# Reading a nanobody interface on a fish pyrin domain

The surface covered by our binder is mostly helical, with a little loop at its edges. It mixes exposed hydrophobic side chains with many lysines and arginines and a few acidic groups. It belongs to a pyrin domain-containing protein from the damselfish family, Pomacentridae, and the binder is a nanobody (VHH) of 112 residues.

Target sequence: MTTPKEILLRTLEELGKEEFDKFKWYLNQEGVLEDFKSIPKSRLEDANRVNTVDQMVQINGTTNAIKVTEKVLMKMNKIELVRKISRTIKECTGK

Starting nanobody: EVQLVESGGGLVQAGGSLRLSCVASGIDGDLDLMAWYRQPPGNERDWVATINILGTIYADSVKGRFTVSRDNAKNTLYLQMNSLEPEDTATYYCWDIEREIWGQGTLVTVSS

This is the structural model for those sequences.
């Protein structure tokens, strides 16, 4: 059974370097993630994908980490990744 | 054939409210991953909100003013728009992200 952190990690692994850097940029933006806590730049600037997933879950909790990821991906127009997350969540909750 | 039809658009004064509906037909299943987009005149489509099984997320420009809800029994997605501003003037589209189907759009005009 895929864990929430594994879902998030697979998602971030689909992003290339520039896209991942932009994803982290969004995580640091106050006002853009109003429903969620922003992640300080010091925790992100040298973070790899695993570290970033851990930071998202630590700061916002598991459910909100997924919502934050979806919001950022929508802003980045990464629709296929949003679709994949939704399908995986349905599979895990529908069993 | 699956189709999405938006309705409820119109002319409204700034500060006013409108409720948009998006009715899905030909659907087998629920509206699990849906979005609202809008296209201001002469501009690209902008994301407004997304609803999934975990809840809703909103673009910052509409947070606190717009609310999305869903009635699966009627296969209908709603967008309640309050405290409308002239900048909200746009054609509003619903989008079934999972099925990759767009509606035809409904025009909202907010006058000052």
């Amino acid at each position: 059974m895929t864990t929430p952190k594994e879902i998030l990690l697979r998602t971030l692994e689909e992003l290339g370097k520039e896209e991942f850097d932009k994803f982290k940029w969004y995580l640091n933006q106050e006002g853009v993630l109003e429903d969620f806590k922003s992640i300080p730049k010091s925790r992100l600037e040298d973070a790899n994908r695993v570290n970033t997933v851990d930071q998202m879950v630590q700061i916002n909790g598991t459910t909100n980490a997924i919502k934050v990821t979806e919001k950022v991906l929508m802003k980045m127009n990464k629709i296929e990744l949003v679709r994949k997350i939704s399908r995986t969540i349905k599979e895990c909750t529908g069993k | 054939e699956v189709q999405l039809v938006e309705s409820g658009g119109g002319l409204v004064q700034a500060g006013g409210s409108l409720r948009l509906s998006c009715v899905a037909s030909g659907i087998d299943g629920d509206l699990d991953l849906m979005a609202w987009y809008r296209q201001p005149p002469g501009n690209e489509r902008d994301w407004v909100a997304t609803i999934n099984i975990l809840g809703t997320i909103y673009a910052d420009s509409v947070k606190g003013r717009f609310t999305v809800s869903r009635d699966n029994a009627k296969n209908t997605l709603y967008l309640q728009m309050n405290s409308l501003e002239p900048e909200d003037t746009a054609t509003y589209y619903c989008w079934d992200i999972e099925r990759e189907i767009w509606g035809q759009g409904t025009l909202v005009t907010v006058s000052s």

Every structure and every effect on binding here comes from computation, so treat them as plausible estimates and not as measurements. Numbering runs sequentially along each chain, without an antibody numbering scheme.

At the start, CDR1 lies against target Val82, Arg83, Ser86 and Lys90. CDR2 spans target Ile66, Lys67, Glu70, Lys71, Ile89 and Lys90, while CDR3 reaches Ile79, Arg83 and Lys90. The framework also takes part, notably at target Met74 and Lys71. Each candidate makes one or two swaps in the reference, meaning the best design so far, and is compared with it.

## 1. p.Ile57Asp

Computed against the reference, p.Ile57Asp is strongly negative for binding. In CDR2, Ile57 rests against target Lys67, Glu70 and Lys71, whereas the candidate cannot be placed reliably. Aspartate might seem suited to the lysines, but it probably gives up contact with their carbon chains while bringing negative charge near Glu70.

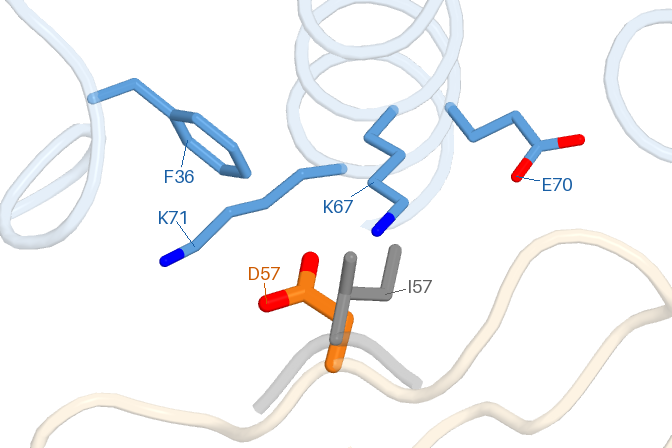
The p.Ile57Asp site with target Phe36, Lys67, Glu70 and Lys71; close-ups show the old side chain in gray, the new in orange and target residues in blue. Throughout, dashed lines are the polar contacts of just the one model drawn; the text goes by what most predictions agree on, which may be fewer bonds.

## 2. p.Leu33Phe and p.Leu54Lys

Together, p.Leu33Phe and p.Leu54Lys are a large predicted loss for binding. Leu33 in CDR1 meets target Val82, Arg83 and Ser86, and Leu54 in CDR2 meets target Ile66 and Ile89. No dependable complex emerges after the swaps. The ring may be too bulky, or the lysine unwelcome between hydrophobic residues; we cannot separate the two.

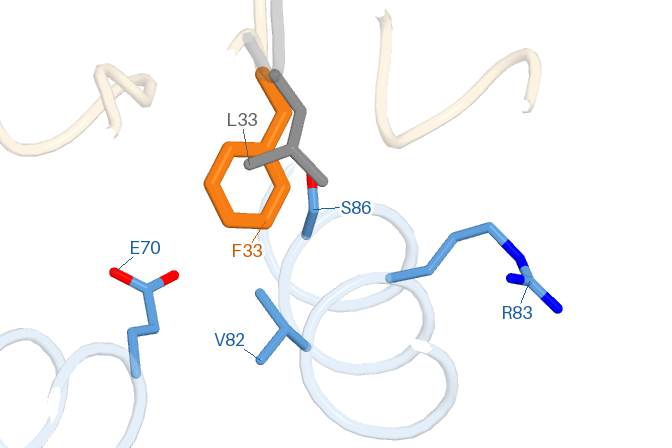
The p.Leu33Phe site with target Glu70, Val82, Arg83 and Ser86.

## 3. p.Ile53Gln

In comparison to the reference, the binder carrying p.Ile53Gln shows essentially no change in predicted affinity. Ile53 in CDR2 leans on target Ile89 and Lys90, while glutamine finds no lasting partner. Binder Glu98 shifts its salt bridge from target Lys90 to Arg87, and binder Asp60 gains one with target Lys75. These adjustments may offset the missing hydrophobic contact.

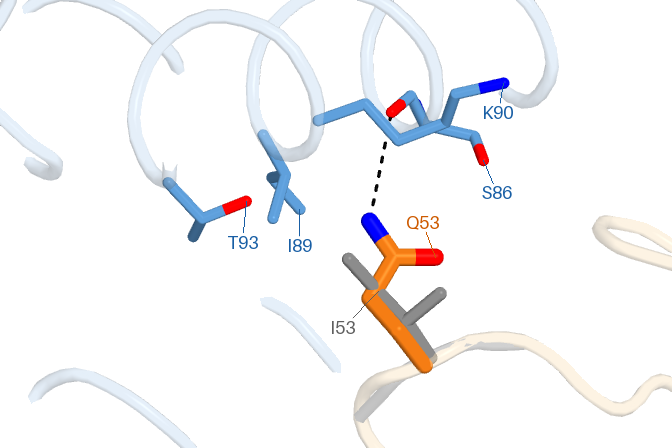
The p.Ile53Gln site with target Ser86, Ile89, Lys90 and Thr93.

## 4. p.Ile97Asp and p.Glu100Asp

The variant with p.Ile97Asp and p.Glu100Asp is predicted to bind about as well as the reference. Both original CDR3 residues engage target Arg83. Asp97 now forms salt bridges with target Arg83 and Arg87, but the shorter Asp100 only grazes Arg83. Binder Tyr37 loses target Met74, and binder Trp47 and Ile57 lose their packing against target Lys71. New charge pairs seem to be traded for lost packing.

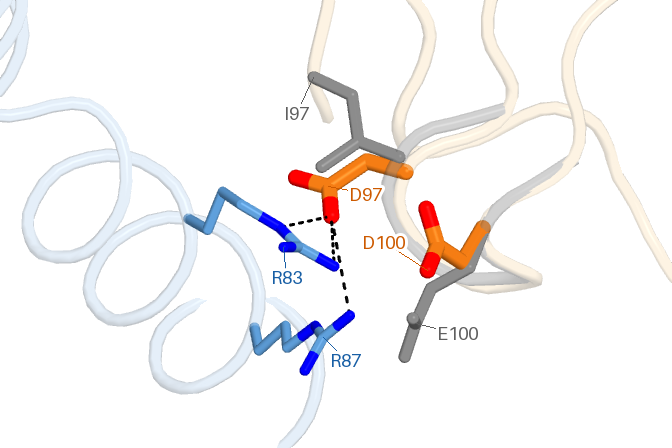
The p.Ile97Asp and p.Glu100Asp sites with target Arg83 and Arg87, the old binder overlaid on the new pose.

## 5. p.Asn52His

For p.Asn52His, the computed effect on binding is flat. Asn52 in CDR2 hydrogen-bonds to target Glu70. Histidine keeps that bond and adds contact with the same residue, apparently to little benefit.

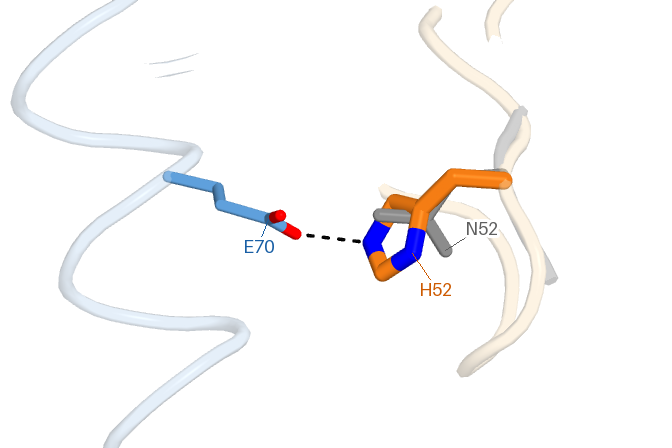
The p.Asn52His site with target Glu70.

## 6. p.Asn52Ser

The swap p.Asn52Ser is a predicted gain for binding. Serine gives up the hydrogen bond and only brushes target Glu70, so its own contacts do not explain the result. Elsewhere, binder Asp30 and Asp32 gain salt bridges with target Lys95, and binder Asp60 with target Lys75. A smaller side chain may let the nanobody settle into a better position. This candidate becomes the reference.

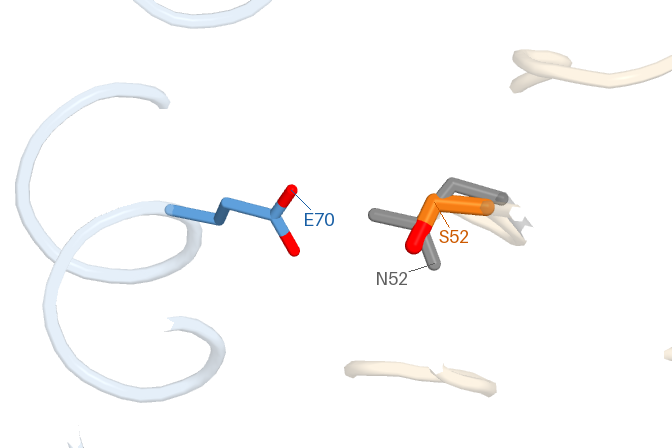
The p.Asn52Ser site with target Glu70.

## 7. p.Asp32Glu and p.Glu98Leu

With p.Asp32Glu and p.Glu98Leu, the binder shows a large drop in modelled affinity. Asp32 in CDR1 pairs with target Lys90 and Lys95; glutamate still touches Lys90 but forms neither salt bridge. In CDR3, Leu98 lies against target Arg83 in place of the Glu98 bridge to Lys90. Binder Glu100 also loses its bridge to Arg83. The broken charge network is a likely cause, though neither swap is isolated.

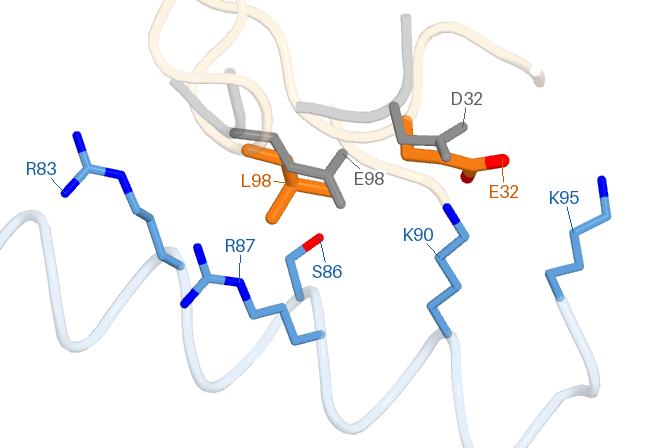
The p.Asp32Glu and p.Glu98Leu sites with target Arg83, Ser86, Arg87, Lys90 and Lys95.

## 8. p.Leu54Asp and p.Glu98Gln

The variant combining p.Leu54Asp and p.Glu98Gln is expected to be a far worse binder than the reference. Leu54 covers target Ile66, Lys67 and Ile89, and Glu98 pairs with target Lys90. The candidate has no trustworthy bound arrangement. Removing a hydrophobic contact and a charge pair at once may be too much.

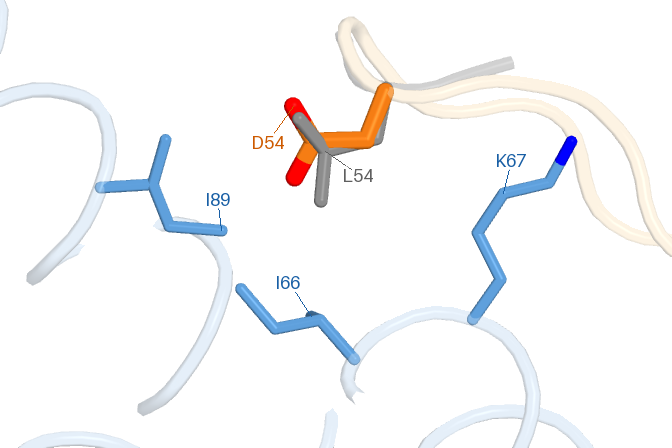
The p.Leu54Asp site with target Ile66, Lys67 and Ile89, the variant overlaid on the reference pose.

## 9. p.Leu54Asp

Computed on its own, p.Leu54Asp is negative for binding, though less severely than the pair. Asp54 touches target Lys67 and makes a backbone hydrogen bond with it, but leaves Ile66 and Ile89 and sits near the like-charged Glu70. Binder Asp30 and Asp32 also lose their bridges to target Lys95. This patch appears to prefer a nonpolar partner.

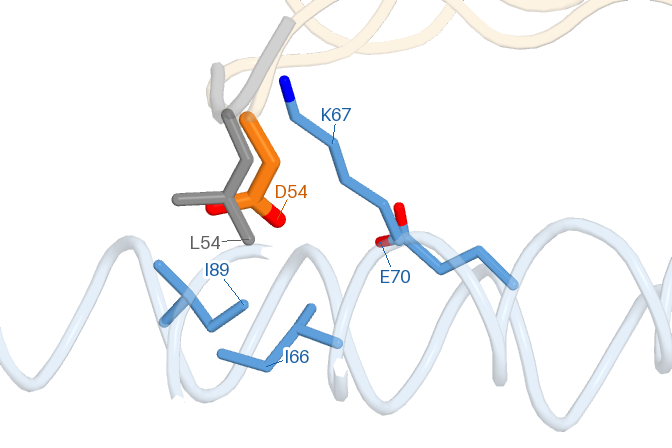
The p.Leu54Asp site with target Ile66, Lys67, Glu70 and Ile89.

## 10. p.Asp32Glu and p.Ser52Lys

The pair p.Asp32Glu and p.Ser52Lys is a large computed loss for binding. In the reference, Asp32 bridges target Lys90 and Lys95, and Ser52 sits lightly by target Glu70. Lysine could in principle pair with that glutamate, yet the complex is too uncertain to read. Either longer side chain could be responsible.

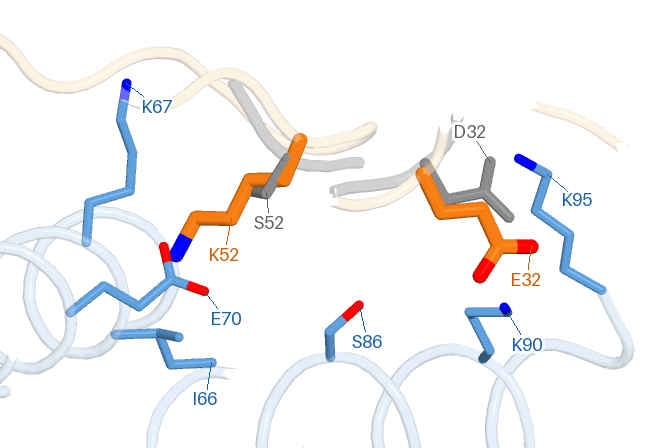
The p.Asp32Glu and p.Ser52Lys sites with target Ile66, Lys67, Glu70, Ser86, Lys90 and Lys95, the variant overlaid on the reference pose.

## 11. p.Thr50Glu and p.Gly55His

Relative to the reference, the binder carrying p.Thr50Glu and p.Gly55His shows a steep fall in predicted affinity. In CDR2, Thr50 only skims target Met74, and Gly55 target Lys67. His55 contacts target Ile66 and Lys67 and hydrogen-bonds to Glu70, but Glu50 brings its negative charge near Glu70 too. Binder Ile53 loses target Ile89, and binder Leu54 loses target Ile66. Repulsion, loop displacement or both may outweigh the new contacts.

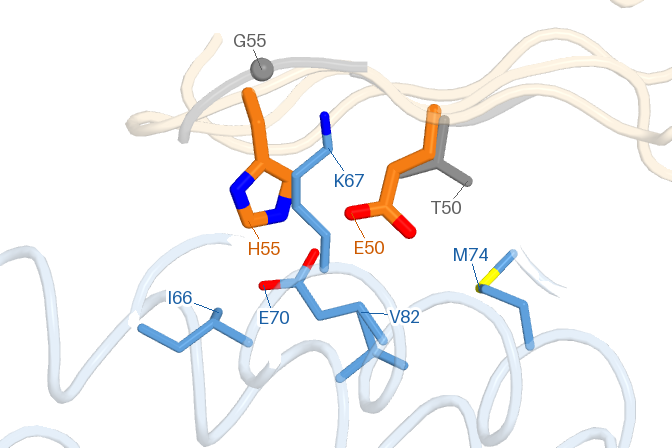
The p.Thr50Glu and p.Gly55His sites with target Ile66, Lys67, Glu70, Met74 and Val82.

## 12. p.Ile97Asp

The p.Ile97Asp variant is modelled as a much poorer binder than the reference. Ile97 makes a backbone hydrogen bond with target Arg83, and with aspartate no convincing pose is found. Candidate 4 tolerated this swap, but alongside Asp100 and Asn52. Its effect seems to depend on context, in a way the contacts do not explain.

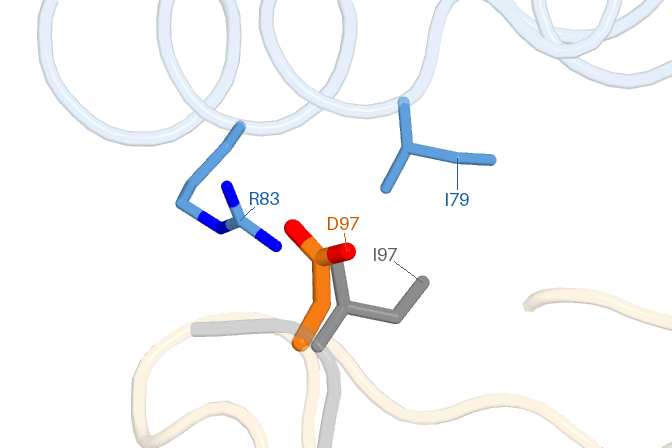
The p.Ile97Asp site with target Ile79 and Arg83, the variant overlaid on the reference pose.

## 13. p.Ile53Leu

Computed against the reference, p.Ile53Leu is positive for binding. Leucine keeps the contacts with target Ile89 and Lys90 and also reaches Lys95. The two side chains are isomers, so shape is the likely explanation: leucine branches farther from the backbone and may fit this spot better. The new reference carries Ser52 and Leu53.

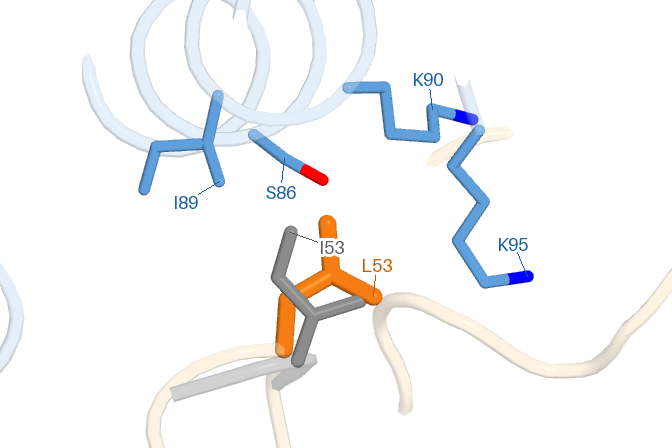
The p.Ile53Leu site with target Ser86, Ile89, Lys90 and Lys95.

## 14. p.Glu100Asp

The swap p.Glu100Asp is predicted to be binding-neutral. The shorter acid keeps the salt bridge to target Arg83 but no longer nestles against it, while binder Lys63 gains contact with target Asp35. Either length of acid appears acceptable here, and Glu100 stays.

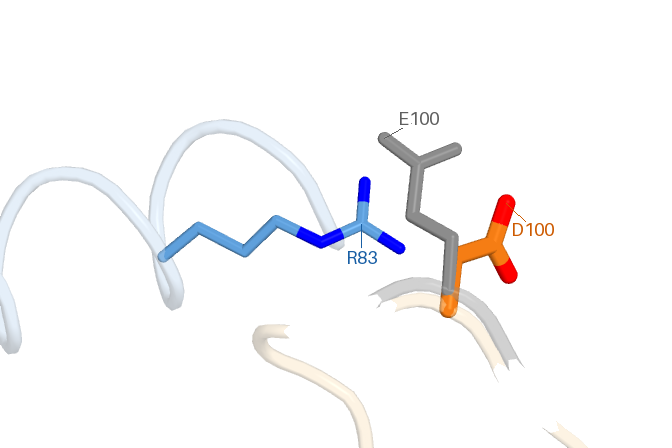
The p.Glu100Asp site with target Arg83.

## 15. p.Thr56Gln and p.Ile97Leu

The binder carrying p.Thr56Gln and p.Ile97Leu shows about the same computed affinity as the reference. Position 56 in CDR2 stays at the fringe of target Lys67. Leu97 retains the contact with target Met74 and the backbone hydrogen bond with Arg83, and adds Ile79. Preserving the hydrophobic character of position 97 probably preserves its role.

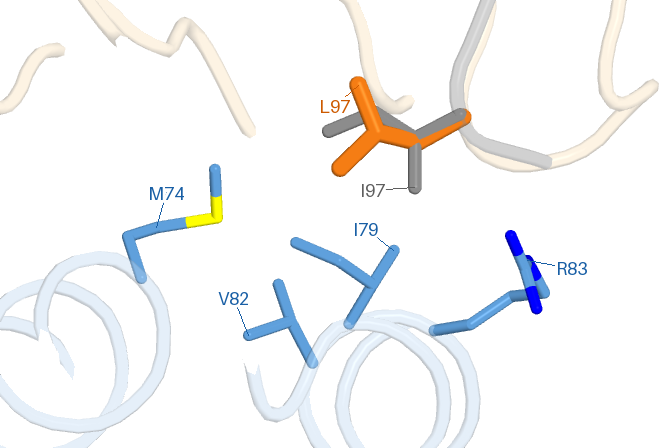
The p.Ile97Leu site with target Met74, Ile79, Val82 and Arg83.

## 16. p.Asp32Trp

The p.Asp32Trp variant is predicted to bind far worse than the reference. Tryptophan spreads over target Ser86, Arg87 and Lys90, but cannot replace the aspartate's salt bridges to Lys90 and Lys95. Binder Leu33 loses target Val82, and binder Leu53 loses target Ile89 and Lys95. The large ring seems to cost both charge pairing and neighboring packing.

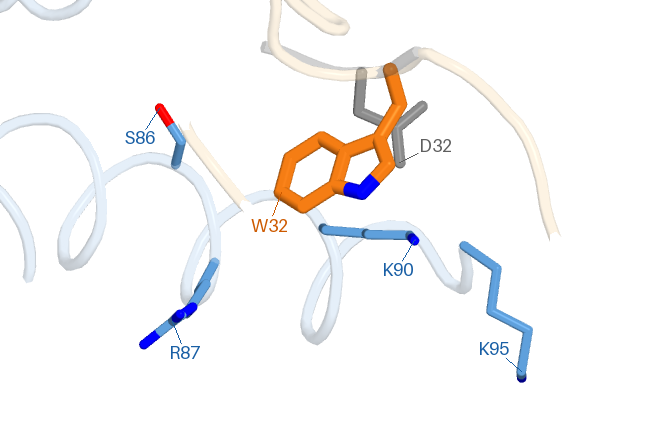
The p.Asp32Trp site with target Ser86, Arg87, Lys90 and Lys95.

## 17. p.Glu98Gln

For p.Glu98Gln, the computed effect on binding is negative. Glutamine has nearly the shape of glutamate without its charge, and it exchanges the salt bridge to target Lys90 for a hydrogen bond to Ser86. Binder Asp30, Asp32 and Leu53 also lose interactions with target Lys95. The charge at position 98 may help hold this whole edge in place.

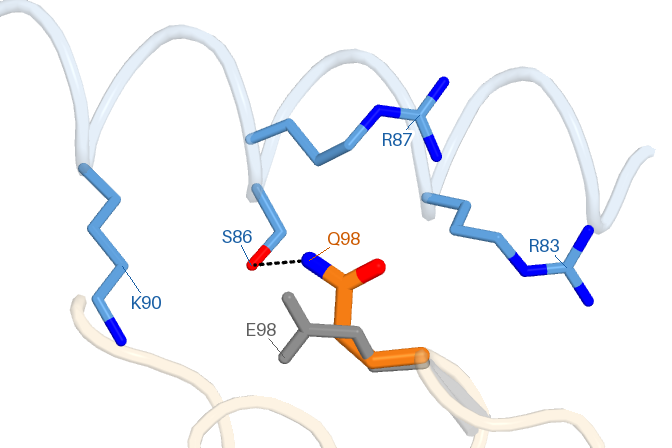
The p.Glu98Gln site with target Arg83, Ser86, Arg87 and Lys90.

## 18. p.Leu54Phe and p.Thr56Pro

Together, p.Leu54Phe and p.Thr56Pro are a predicted gain for binding. Phe54 meets the same target residues as leucine, Ile66, Lys67 and Ile89, while Pro56 remains marginal to Lys67. Binder Glu98 gains a hydrogen bond to target Ser86, and binder Trp47 loses target Lys71. The ring may cover the patch more fully and proline may stiffen CDR2, but we cannot divide the credit. Both swaps enter the reference.

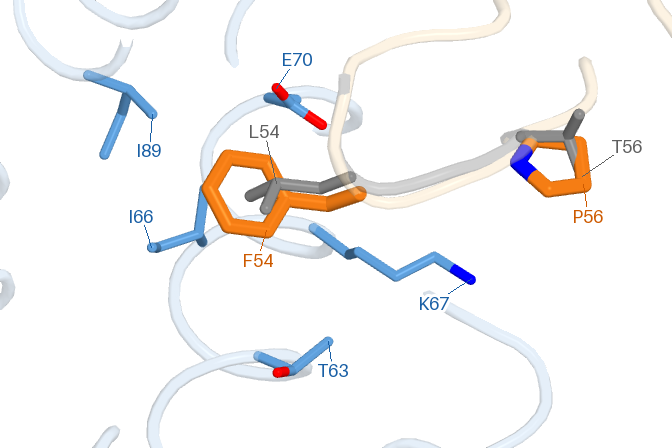
The p.Leu54Phe and p.Thr56Pro sites with target Thr63, Ile66, Lys67, Glu70 and Ile89.

## 19. p.Leu53Ile

In comparison to the reference, the binder carrying p.Leu53Ile shows a loss of predicted affinity. Leucine contacts target Ile89 and Lys90, whereas isoleucine keeps only Ile89. This reverses candidate 13 and supports the same preference for leucine's shape, now beside Phe54 and Pro56.

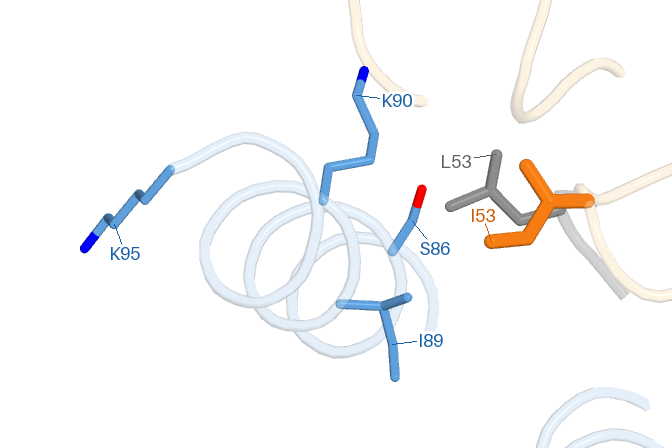
The p.Leu53Ile site with target Ser86, Ile89, Lys90 and Lys95.

## The resulting design

Candidate 18 is the best overall. It carries p.Asn52Ser, p.Ile53Leu, p.Leu54Phe and p.Thr56Pro, all in CDR2. It is predicted to bind far better than the starting nanobody, and its interface is modelled with confidence.

Final nanobody: EVQLVESGGGLVQAGGSLRLSCVASGIDGDLDLMAWYRQPPGNERDWVATISLFGPIYADSVKGRFTVSRDNAKNTLYLQMNSLEPEDTATYYCWDIEREIWGQGTLVTVSS

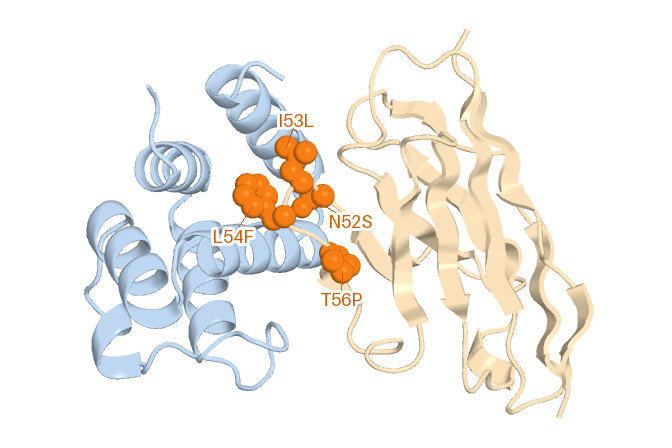
The whole final complex, with the target in pale blue, the binder in pale orange and the side chains that differ from the start as orange spheres.

## What this target wants from a binder

The predictions favor hydrophobic side chains in CDR2: leucine at 53 against target Ile89 and Lys90, phenylalanine at 54 (tested only with Pro56) over target Ile66, Lys67 and Ile89, and isoleucine at 57 along target Glu70 and Lys71. At 52 they favor the small serine, which hydrogen-bonds to target Glu70 in the final model.

They also favor well-placed acids facing the target's basic residues. Binder Asp32 pairs with target Lys90 and Lys95, and binder Glu98 with Lys90; every candidate replacing either is predicted to bind worse. Binder Asp30 pairs with target Lys95, and binder Asp60 with target Lys71 and Lys75, although neither was varied. Position 100, by target Arg83, accepts either acid.

Further nonpolar contacts complete the modelled interface. Binder Leu33 meets target Val82, binder Tyr37, Trp47 and Ile97 meet target Met74, and binder Trp95 meets target Ile79. An aliphatic side chain looks safest at 97.

The predictions argue against adding acids simply because the surface is basic. Aspartate at 54 or 57 removes hydrophobic contact near target Glu70, glutamate at 50 is suspect for its closeness to that same acid, and aspartate at 97 is unreliable. They likewise disfavor a bulky ring at 32 and removing the charge at 98.